Client: What is the target, and where does the binder sit on it?

Consultant: It is a CBS domain-containing protein from Gemmatimonadota, possibly just one domain of it. The site is mostly helical, with hydrophobic patches bordered by polar residues and loops.

Client: The target's sequence is: MKVADLMKTDLAVVNEDISLKDAIIQLADARVRGVPVVDRRGRLVGVLSASDVVQATAEQSSTGERGEVFEEMPVRDLMSTPPQTIGPDEDVRRAAQQMLTLDVHRLFVVSTDELLGVISQSDLVRAVAKGSL

The starting design, a 93-residue helical minibinder, is: SLKKKFEETYKLLLKVFGSKEAAEKVFKIYMGQYNGPTEEELKEQRKILKEEIDKSENQEARDIATPLLKQVRKNLIEVREKIEALKYGKKNQ

Computed backbone of the complex, before any changes:
């Protein structure tokens, strides 16, 4: 079974240039713990996660202030790089091992710089539980 | 301290969202379920994966379930350590 067979393709993405405030709203609305960040060509360039926001908030408080300035920062200044990826034609067993090795709960599915989808730990557990493999 | 970091984050979220309900929703993501499945989700995943490893005749399913179970066990330890750290972040009685 291939990664493309299990991946989710209905992705919420944010552009690297949007403000942190707008990205936080999207994280909350979609109930996601991290959103893929893309450039203007749609190429995956990073991930903005809940932990990135917490860490950045703590750093802002220690060096100065102003949630107003902080809220206007572009996502590219706060996001985690590089994003963790896998190819659509790779075996799902490889995805499971890579999640363990990299200590991540999901991998972004990318082919030739194009973001195609996401495959998660929960997706793999559901496939195992249903006997779909 | 971790408690102070989280309090500052909560104040920012209140300012950004203008709504206690919205801010608390995002705050709970940060505090208890930091970029990953909830403890309740992880316990359910552990049960499913153990049963599949023990009973499945499908080698592909076991090959997937084995590394996932290792990860879920590690994730459970990490989530529980975060909960304990939050308890210790409270002021002395």

How should I read your answers?

Consultant: All structures and binding effects here are calculated, and only experiments could confirm them. Each round mutates the binder and compares it with the reference, the best design so far.

Client: Round 1 is I64D. The binder's I64, in helix 4, rests against the target's V92, R93, V128 and L133. What happens?

Consultant: The variant is predicted to bind much worse, and no reliable complex emerges. Burying a charge in this largely hydrophobic patch is probably too costly.

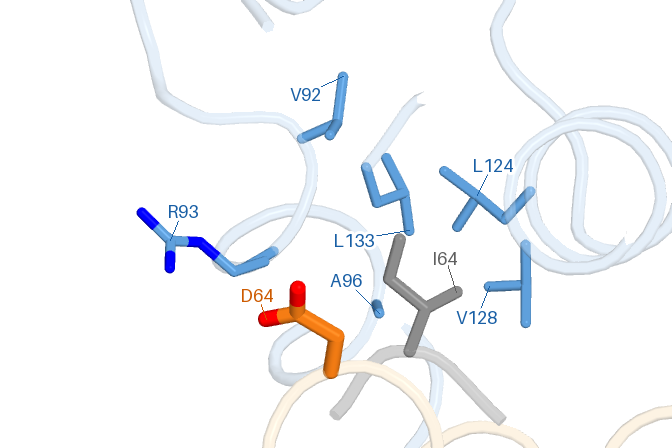
I64D beside the target's V92, R93, V128 and L133, with the old side chain gray, the new one orange and target residues blue. These views use one predicted model apiece and draw its polar contacts as dashes; the text counts only contacts that most of the models share.

Client: Round 2 pairs P37L with E52D. Loop residue P37 has no stable contact, while E52, in helix 3, lies against the target's V128.

Consultant: Predicted binding is about the same. L37 only grazes the target's Q121 and S122, and D52 still meets V128. The individual effects cannot be separated here.

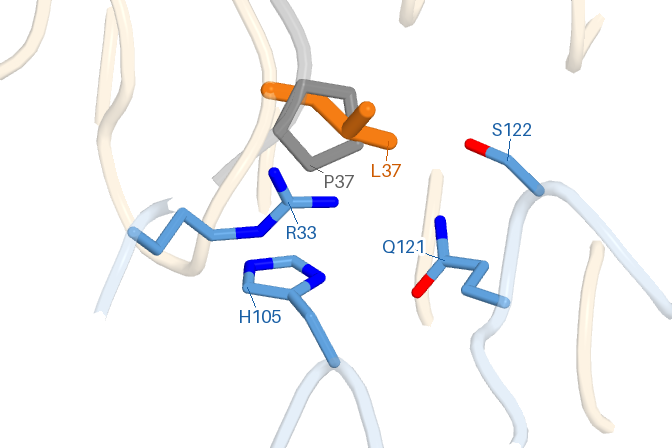
P37L with the target's R33, H105, Q121 and S122.

Client: Round 3 is V16L, in helix 1, where valine makes no consistent contact.

Consultant: This is a better predicted binder and becomes the reference. L16 packs against the target's K21 and E71. Leucine's extra length probably lets it reach the carbon-rich stems of those charged side chains.

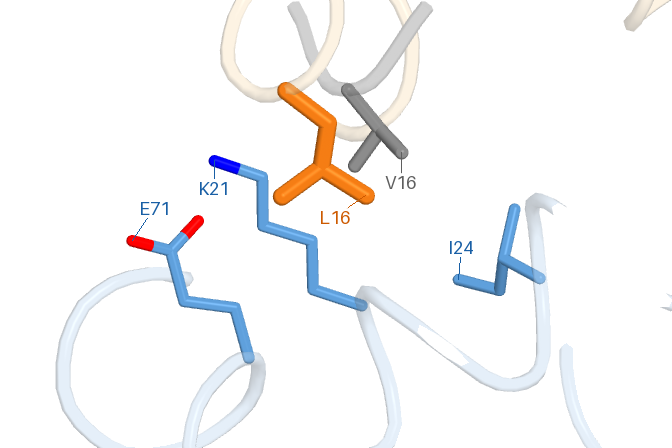
V16L with the target's K21, I24 and E71.

Client: What about Q33D in round 4? The binder's Q33, in helix 2, hydrogen-bonds to the target's V32 backbone and touches V32, R33 and A50.

Consultant: It is predicted to bind worse. D33 merely brushes the target's R33, and the backbone bond is gone. Aspartate is shorter and lacks glutamine's hydrogen-bond donor, which may matter more than having an opposite charge nearby.

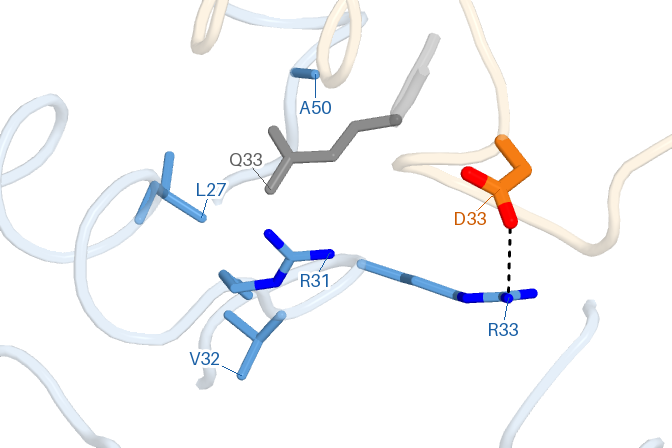
Q33D with the target's L27, V32, R33 and A50.

Client: Round 5 is F6Y. In helix 1, F6 sits against the target's V54.

Consultant: The result is a poorer predicted binder. Y6 has no lasting contact, and the binder's neighboring K5 loses its hold on the target's V54 and Q55. The added hydroxyl may fit badly here and displace this end of the helix.

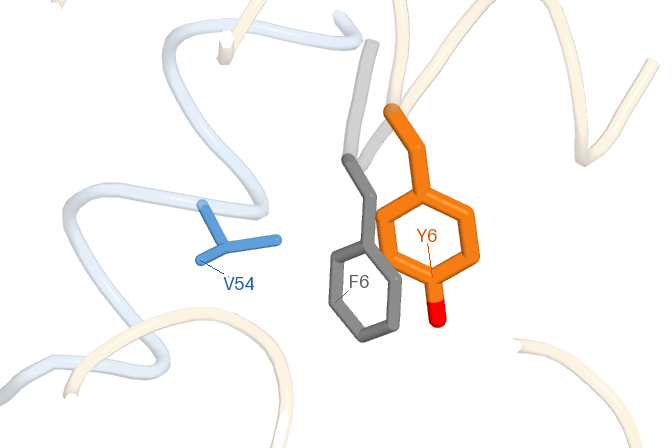
F6Y with the target's V54.

Client: Round 6 tries P67K, in helix 4. The proline nestles against the target's A96, Q97 and L100.

Consultant: This variant is predicted to bind far worse. K67 keeps Q97 and L100 but loses A96. A compact, nonpolar ring probably suits this spot better than a long charged chain, and proline may also shape the helix.

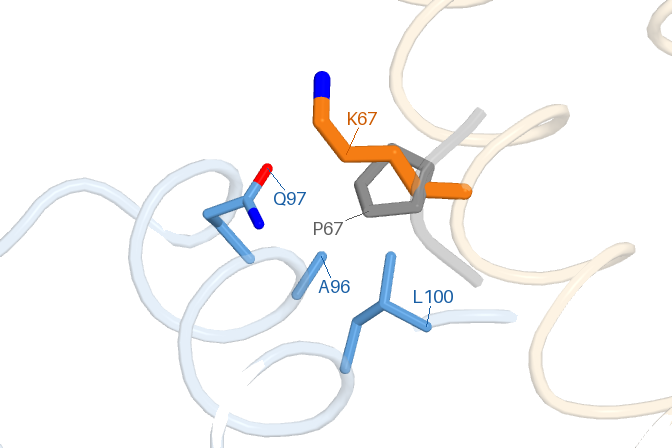
P67K with the target's A96, Q97 and L100.

Client: Round 7 takes E52D alone, where the glutamate touches the target's V128.

Consultant: It is a much poorer predicted binder. D52 still touches V128, so the local contacts don't explain the drop, though hydrogen bonds from the binder's K5 and Y30 disappear elsewhere. Round 2 tolerated this mutation alongside P37L and before V16L, so its cost seems to depend on context.

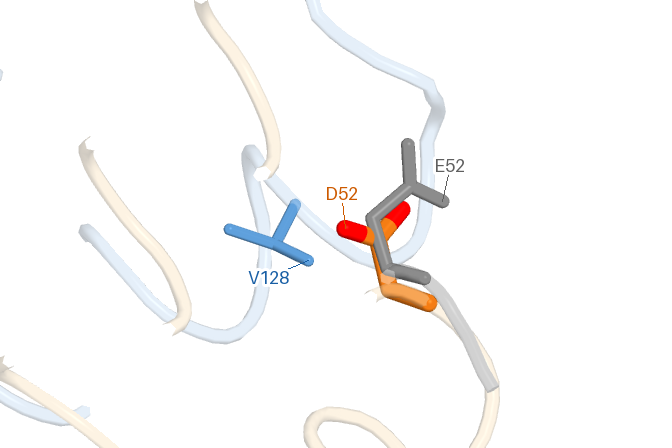
E52D with the target's V128.

Client: Round 8 combines E8K and Q45K. E8, in helix 1, hydrogen-bonds to the target's S61, and Q45, in helix 3, leans on its V125.

Consultant: The pair is predicted to bind better, and both mutations enter the reference. K8 meets the target's T57 and A58 and bonds to the Q60 backbone. K45 keeps V125 and hydrogen-bonds to Q121 and S122. Lysine can pack with its stem while bonding with its tip, which may help, but this round cannot credit either mutation alone.

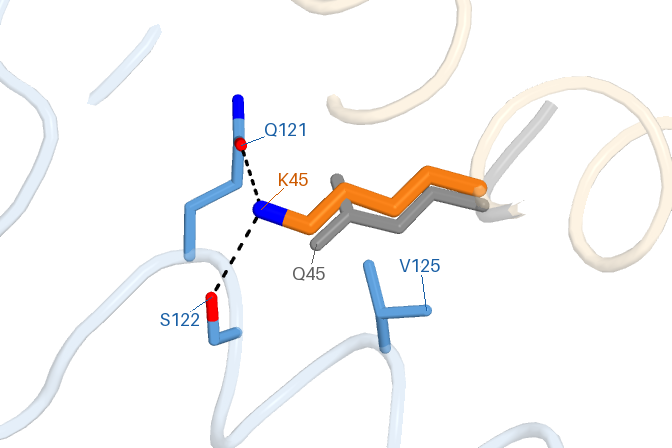
Q45K with the target's Q121, S122 and V125.

Client: Round 9 is I77R, at a helix 4 position with no regular target contact.

Consultant: Predicted binding hardly moves. R77 finds no partner either, presumably because it lies outside the interface, and the reference stays.

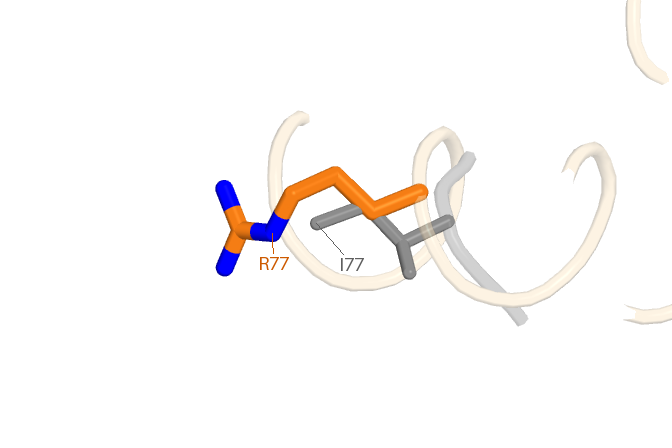
I77R, with no target residue close enough to be drawn.

Client: In round 10, Y30L replaces a helix 2 tyrosine that bonds to the target's I24 backbone and contacts L27, A28, A50 and V53.

Consultant: That gives a better predicted binder, so L30 is carried forward. It touches only the target's L27 and A50, but the binder's L16 gains a backbone hydrogen bond to K21, F17 settles onto I24, and Q33 reaches L27. The smaller side chain may let its neighbors seat more closely.

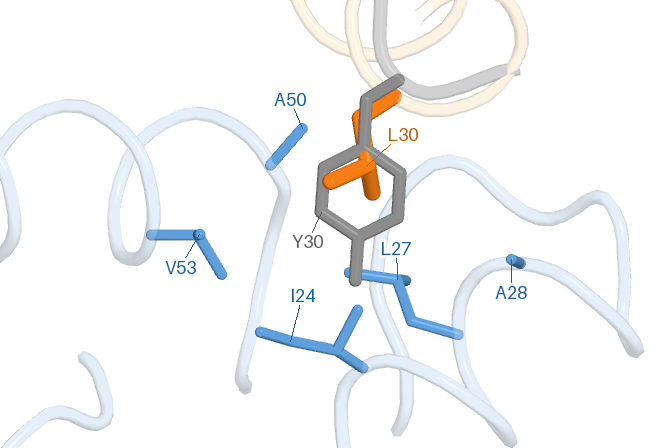
Y30L with the target's I24, L27, A28, A50 and V53.

Client: Round 11 is A65I, in helix 4. The alanine makes no persistent contact.

Consultant: It is predicted to bind about as well as the reference. I65 reaches the target's V128, but the binder's I64 lets go of it, so one contact seems simply to replace another.

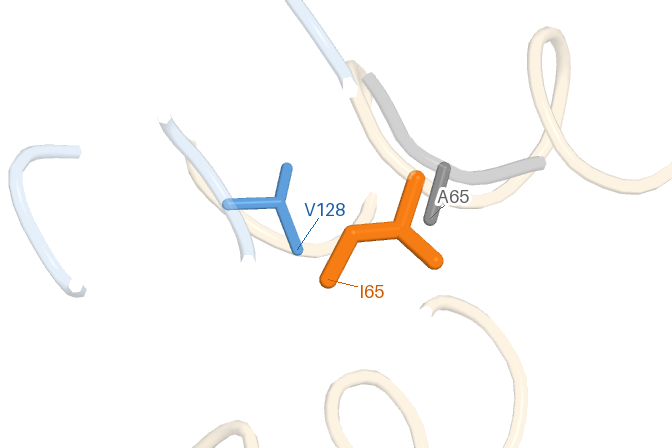
A65I with the target's V128.

Client: Round 12 is E78R. The binder's E78, in helix 4, sits near the target's D103, and both are negative.

Consultant: There is no real change in predicted binding. R78 does form a salt bridge with D103, but this may add little when the binder's K74 already pairs with that aspartate.

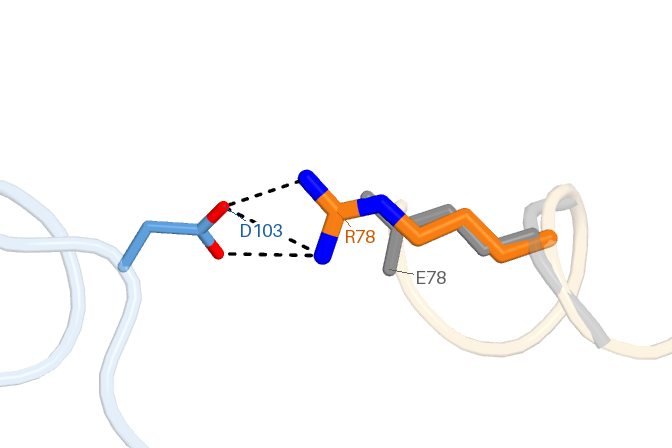
E78R with the target's D103.

Client: Round 13 joins G32E and Q33D. The binder's G32 has no firm contact. Its Q33 now bonds to the target's L27 and V32 backbones and packs against those residues and R33.

Consultant: Together they leave predicted binding about level, and neither is kept. E32 skims the target's R33, while D33 touches R33 and A50 and bonds to the A50 backbone. That substitute bond, absent in round 4, may offset the loss of glutamine's bonds.

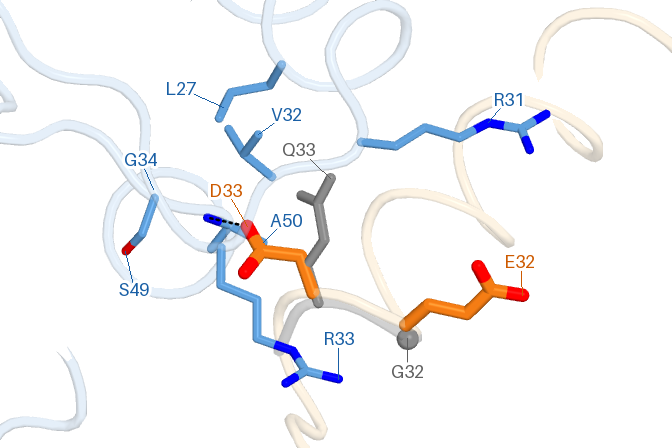
G32E and Q33D with the target's L27, V32, R33 and A50.

Client: Round 14 is K74R, changing the helix 4 lysine that forms a salt bridge with the target's D103.

Consultant: The two are comparable predicted binders. R74 keeps the bridge and adds a hydrogen bond to the target's L100 backbone. Either positive side chain appears to serve.

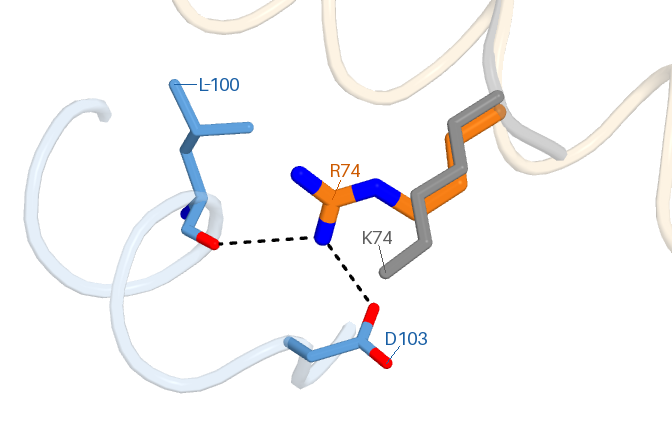
K74R with the target's L100 and D103.

Client: Round 15 is K8E, restoring the original residue. In the current reference, K8 only lightly touches the target's T57 and A58.

Consultant: Predicted binding is essentially unchanged, so K8 stays. E8 regains its hydrogen bond to the target's S61. Since either charge works here, Q45K probably supplied the gain in round 8, although the design has since acquired Y30L.

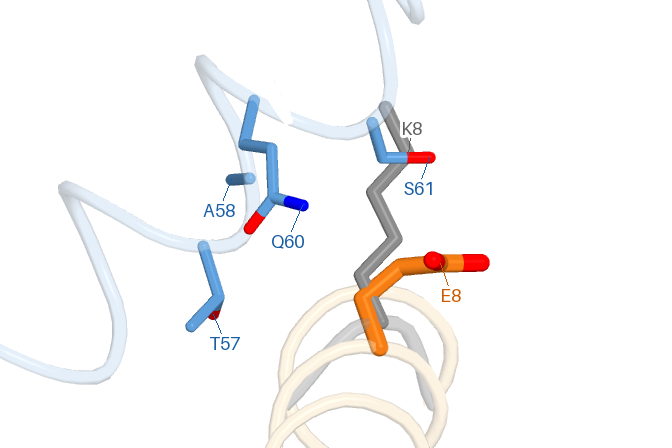
K8E with the target's T57, A58, Q60 and S61.

Client: Round 16 combines Q33D and Y34L in helix 2. Q33 holds the target's L27, V32 and R33, and Y34 covers its A50, S51 and V54.

Consultant: The combination is predicted to bind worse. D33 retains only R33, with no backbone bond, and L34 retains only S51. Both shorter side chains give up contacts, so either or both could be responsible.

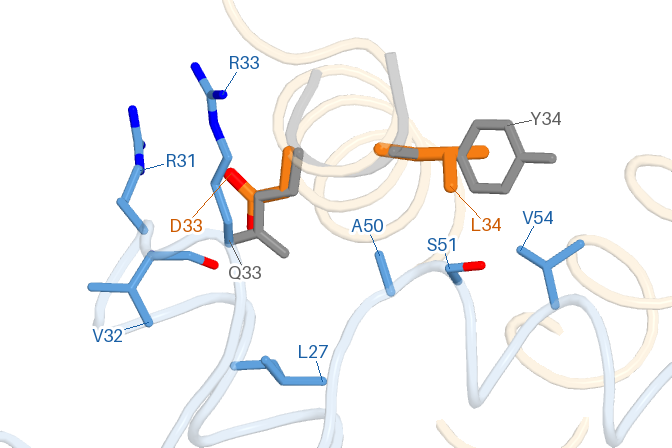
Q33D and Y34L with the target's L27, V32, R33, A50, S51 and V54.

Client: Round 17 is I64Q, at the isoleucine lying against the target's V92, R93, V128 and L133.

Consultant: Glutamine makes it a poorer predicted binder. Q64 keeps R93 and L133 but loses both valines. Together with the larger drop for aspartate, this suggests that the patch disfavors polarity, and a negative charge especially.

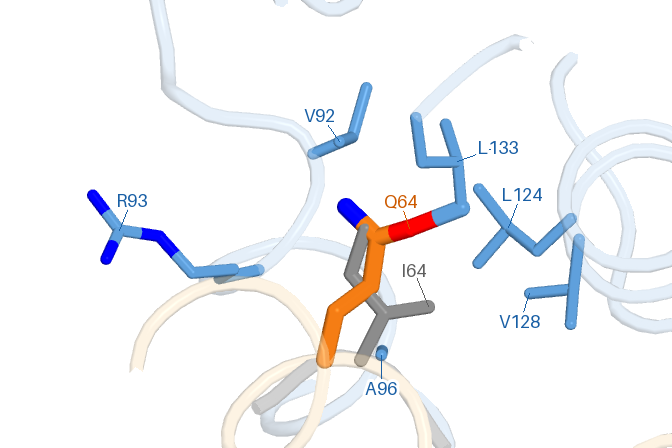
I64Q with the target's V92, R93, V128 and L133.

Client: Round 18 tries G36Y, at a loop glycine that scarcely touches the target's R33.

Consultant: It is predicted to bind much as the reference does. Y36 lies against the target's R33 and hydrogen-bonds to S122, so the contacts alone don't explain the lack of gain. Giving up glycine's backbone freedom may offset them.

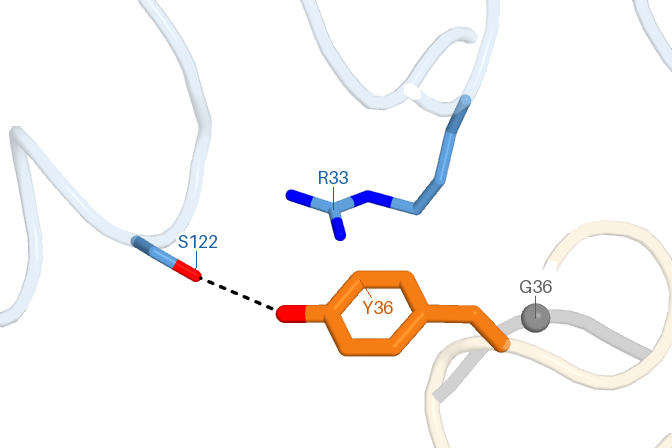
G36Y with the target's R33 and S122.

Client: Round 19 is L49P. In helix 3, L49 rests on the target's V125.

Consultant: This is a far poorer predicted binder, with no dependable placement on the target. Proline cannot donate a backbone hydrogen bond, so it probably disrupts the helix as well as removing leucine's packing.

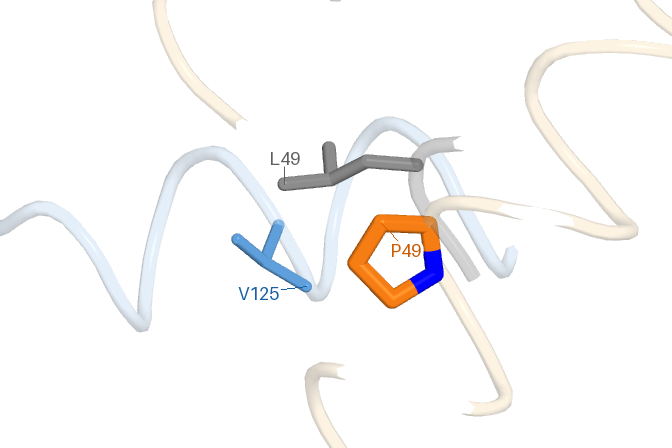
L49P, with the variant laid onto the earlier design's pose, beside the target's V125.

Client: Which design is best overall?

Consultant: The one from round 10, carrying E8K, V16L, Y30L and Q45K. It is predicted to bind far better than the start, and its interface is modelled with confidence.

Its sequence is: SLKKKFEKTYKLLLKLFGSKEAAEKVFKILMGQYNGPTEEELKEKRKILKEEIDKSENQEARDIATPLLKQVRKNLIEVREKIEALKYGKKNQ

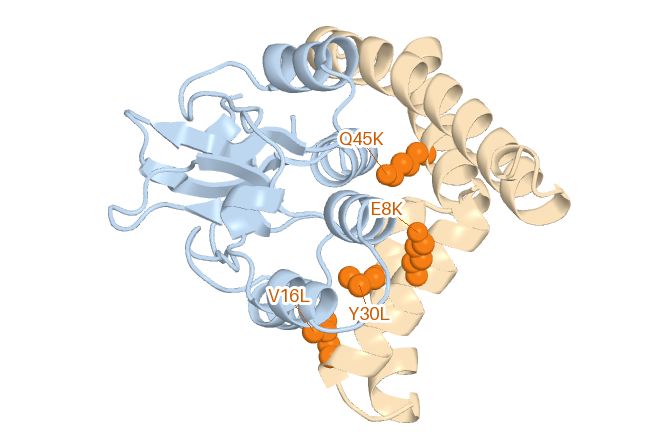
The whole final complex, target pale blue and binder pale orange, with side chains that differ from the start as orange spheres.

Client: So what does this target want from a binder?

Consultant: The predictions favor well-fitted nonpolar side chains on two patches. On one, the binder's I64 covers the target's V92 and V128, compact P67 meets A96 and L100, and L49 rests on V125. On the other, the binder's F6 meets V54, L30 fits against L27 and A50, and L16 reaches K21 and E71 at the edge.

Around those patches, they favor polar side chains with enough reach: the binder's Q33 for the target's loop backbone, probably K45 for its Q121 and S122, and lysine or arginine at binder position 74 for its D103. Glutamate is the safer choice at binder position 52.

They argue against polar residues at binder position 64, lysine at 67, proline at 49, tyrosine at 6 and, in most settings tried, aspartate at 33. New contacts at binder positions 36, 65 and 78 bring no predicted gain, so how a side chain fits with its neighbors appears to matter more than how much it touches.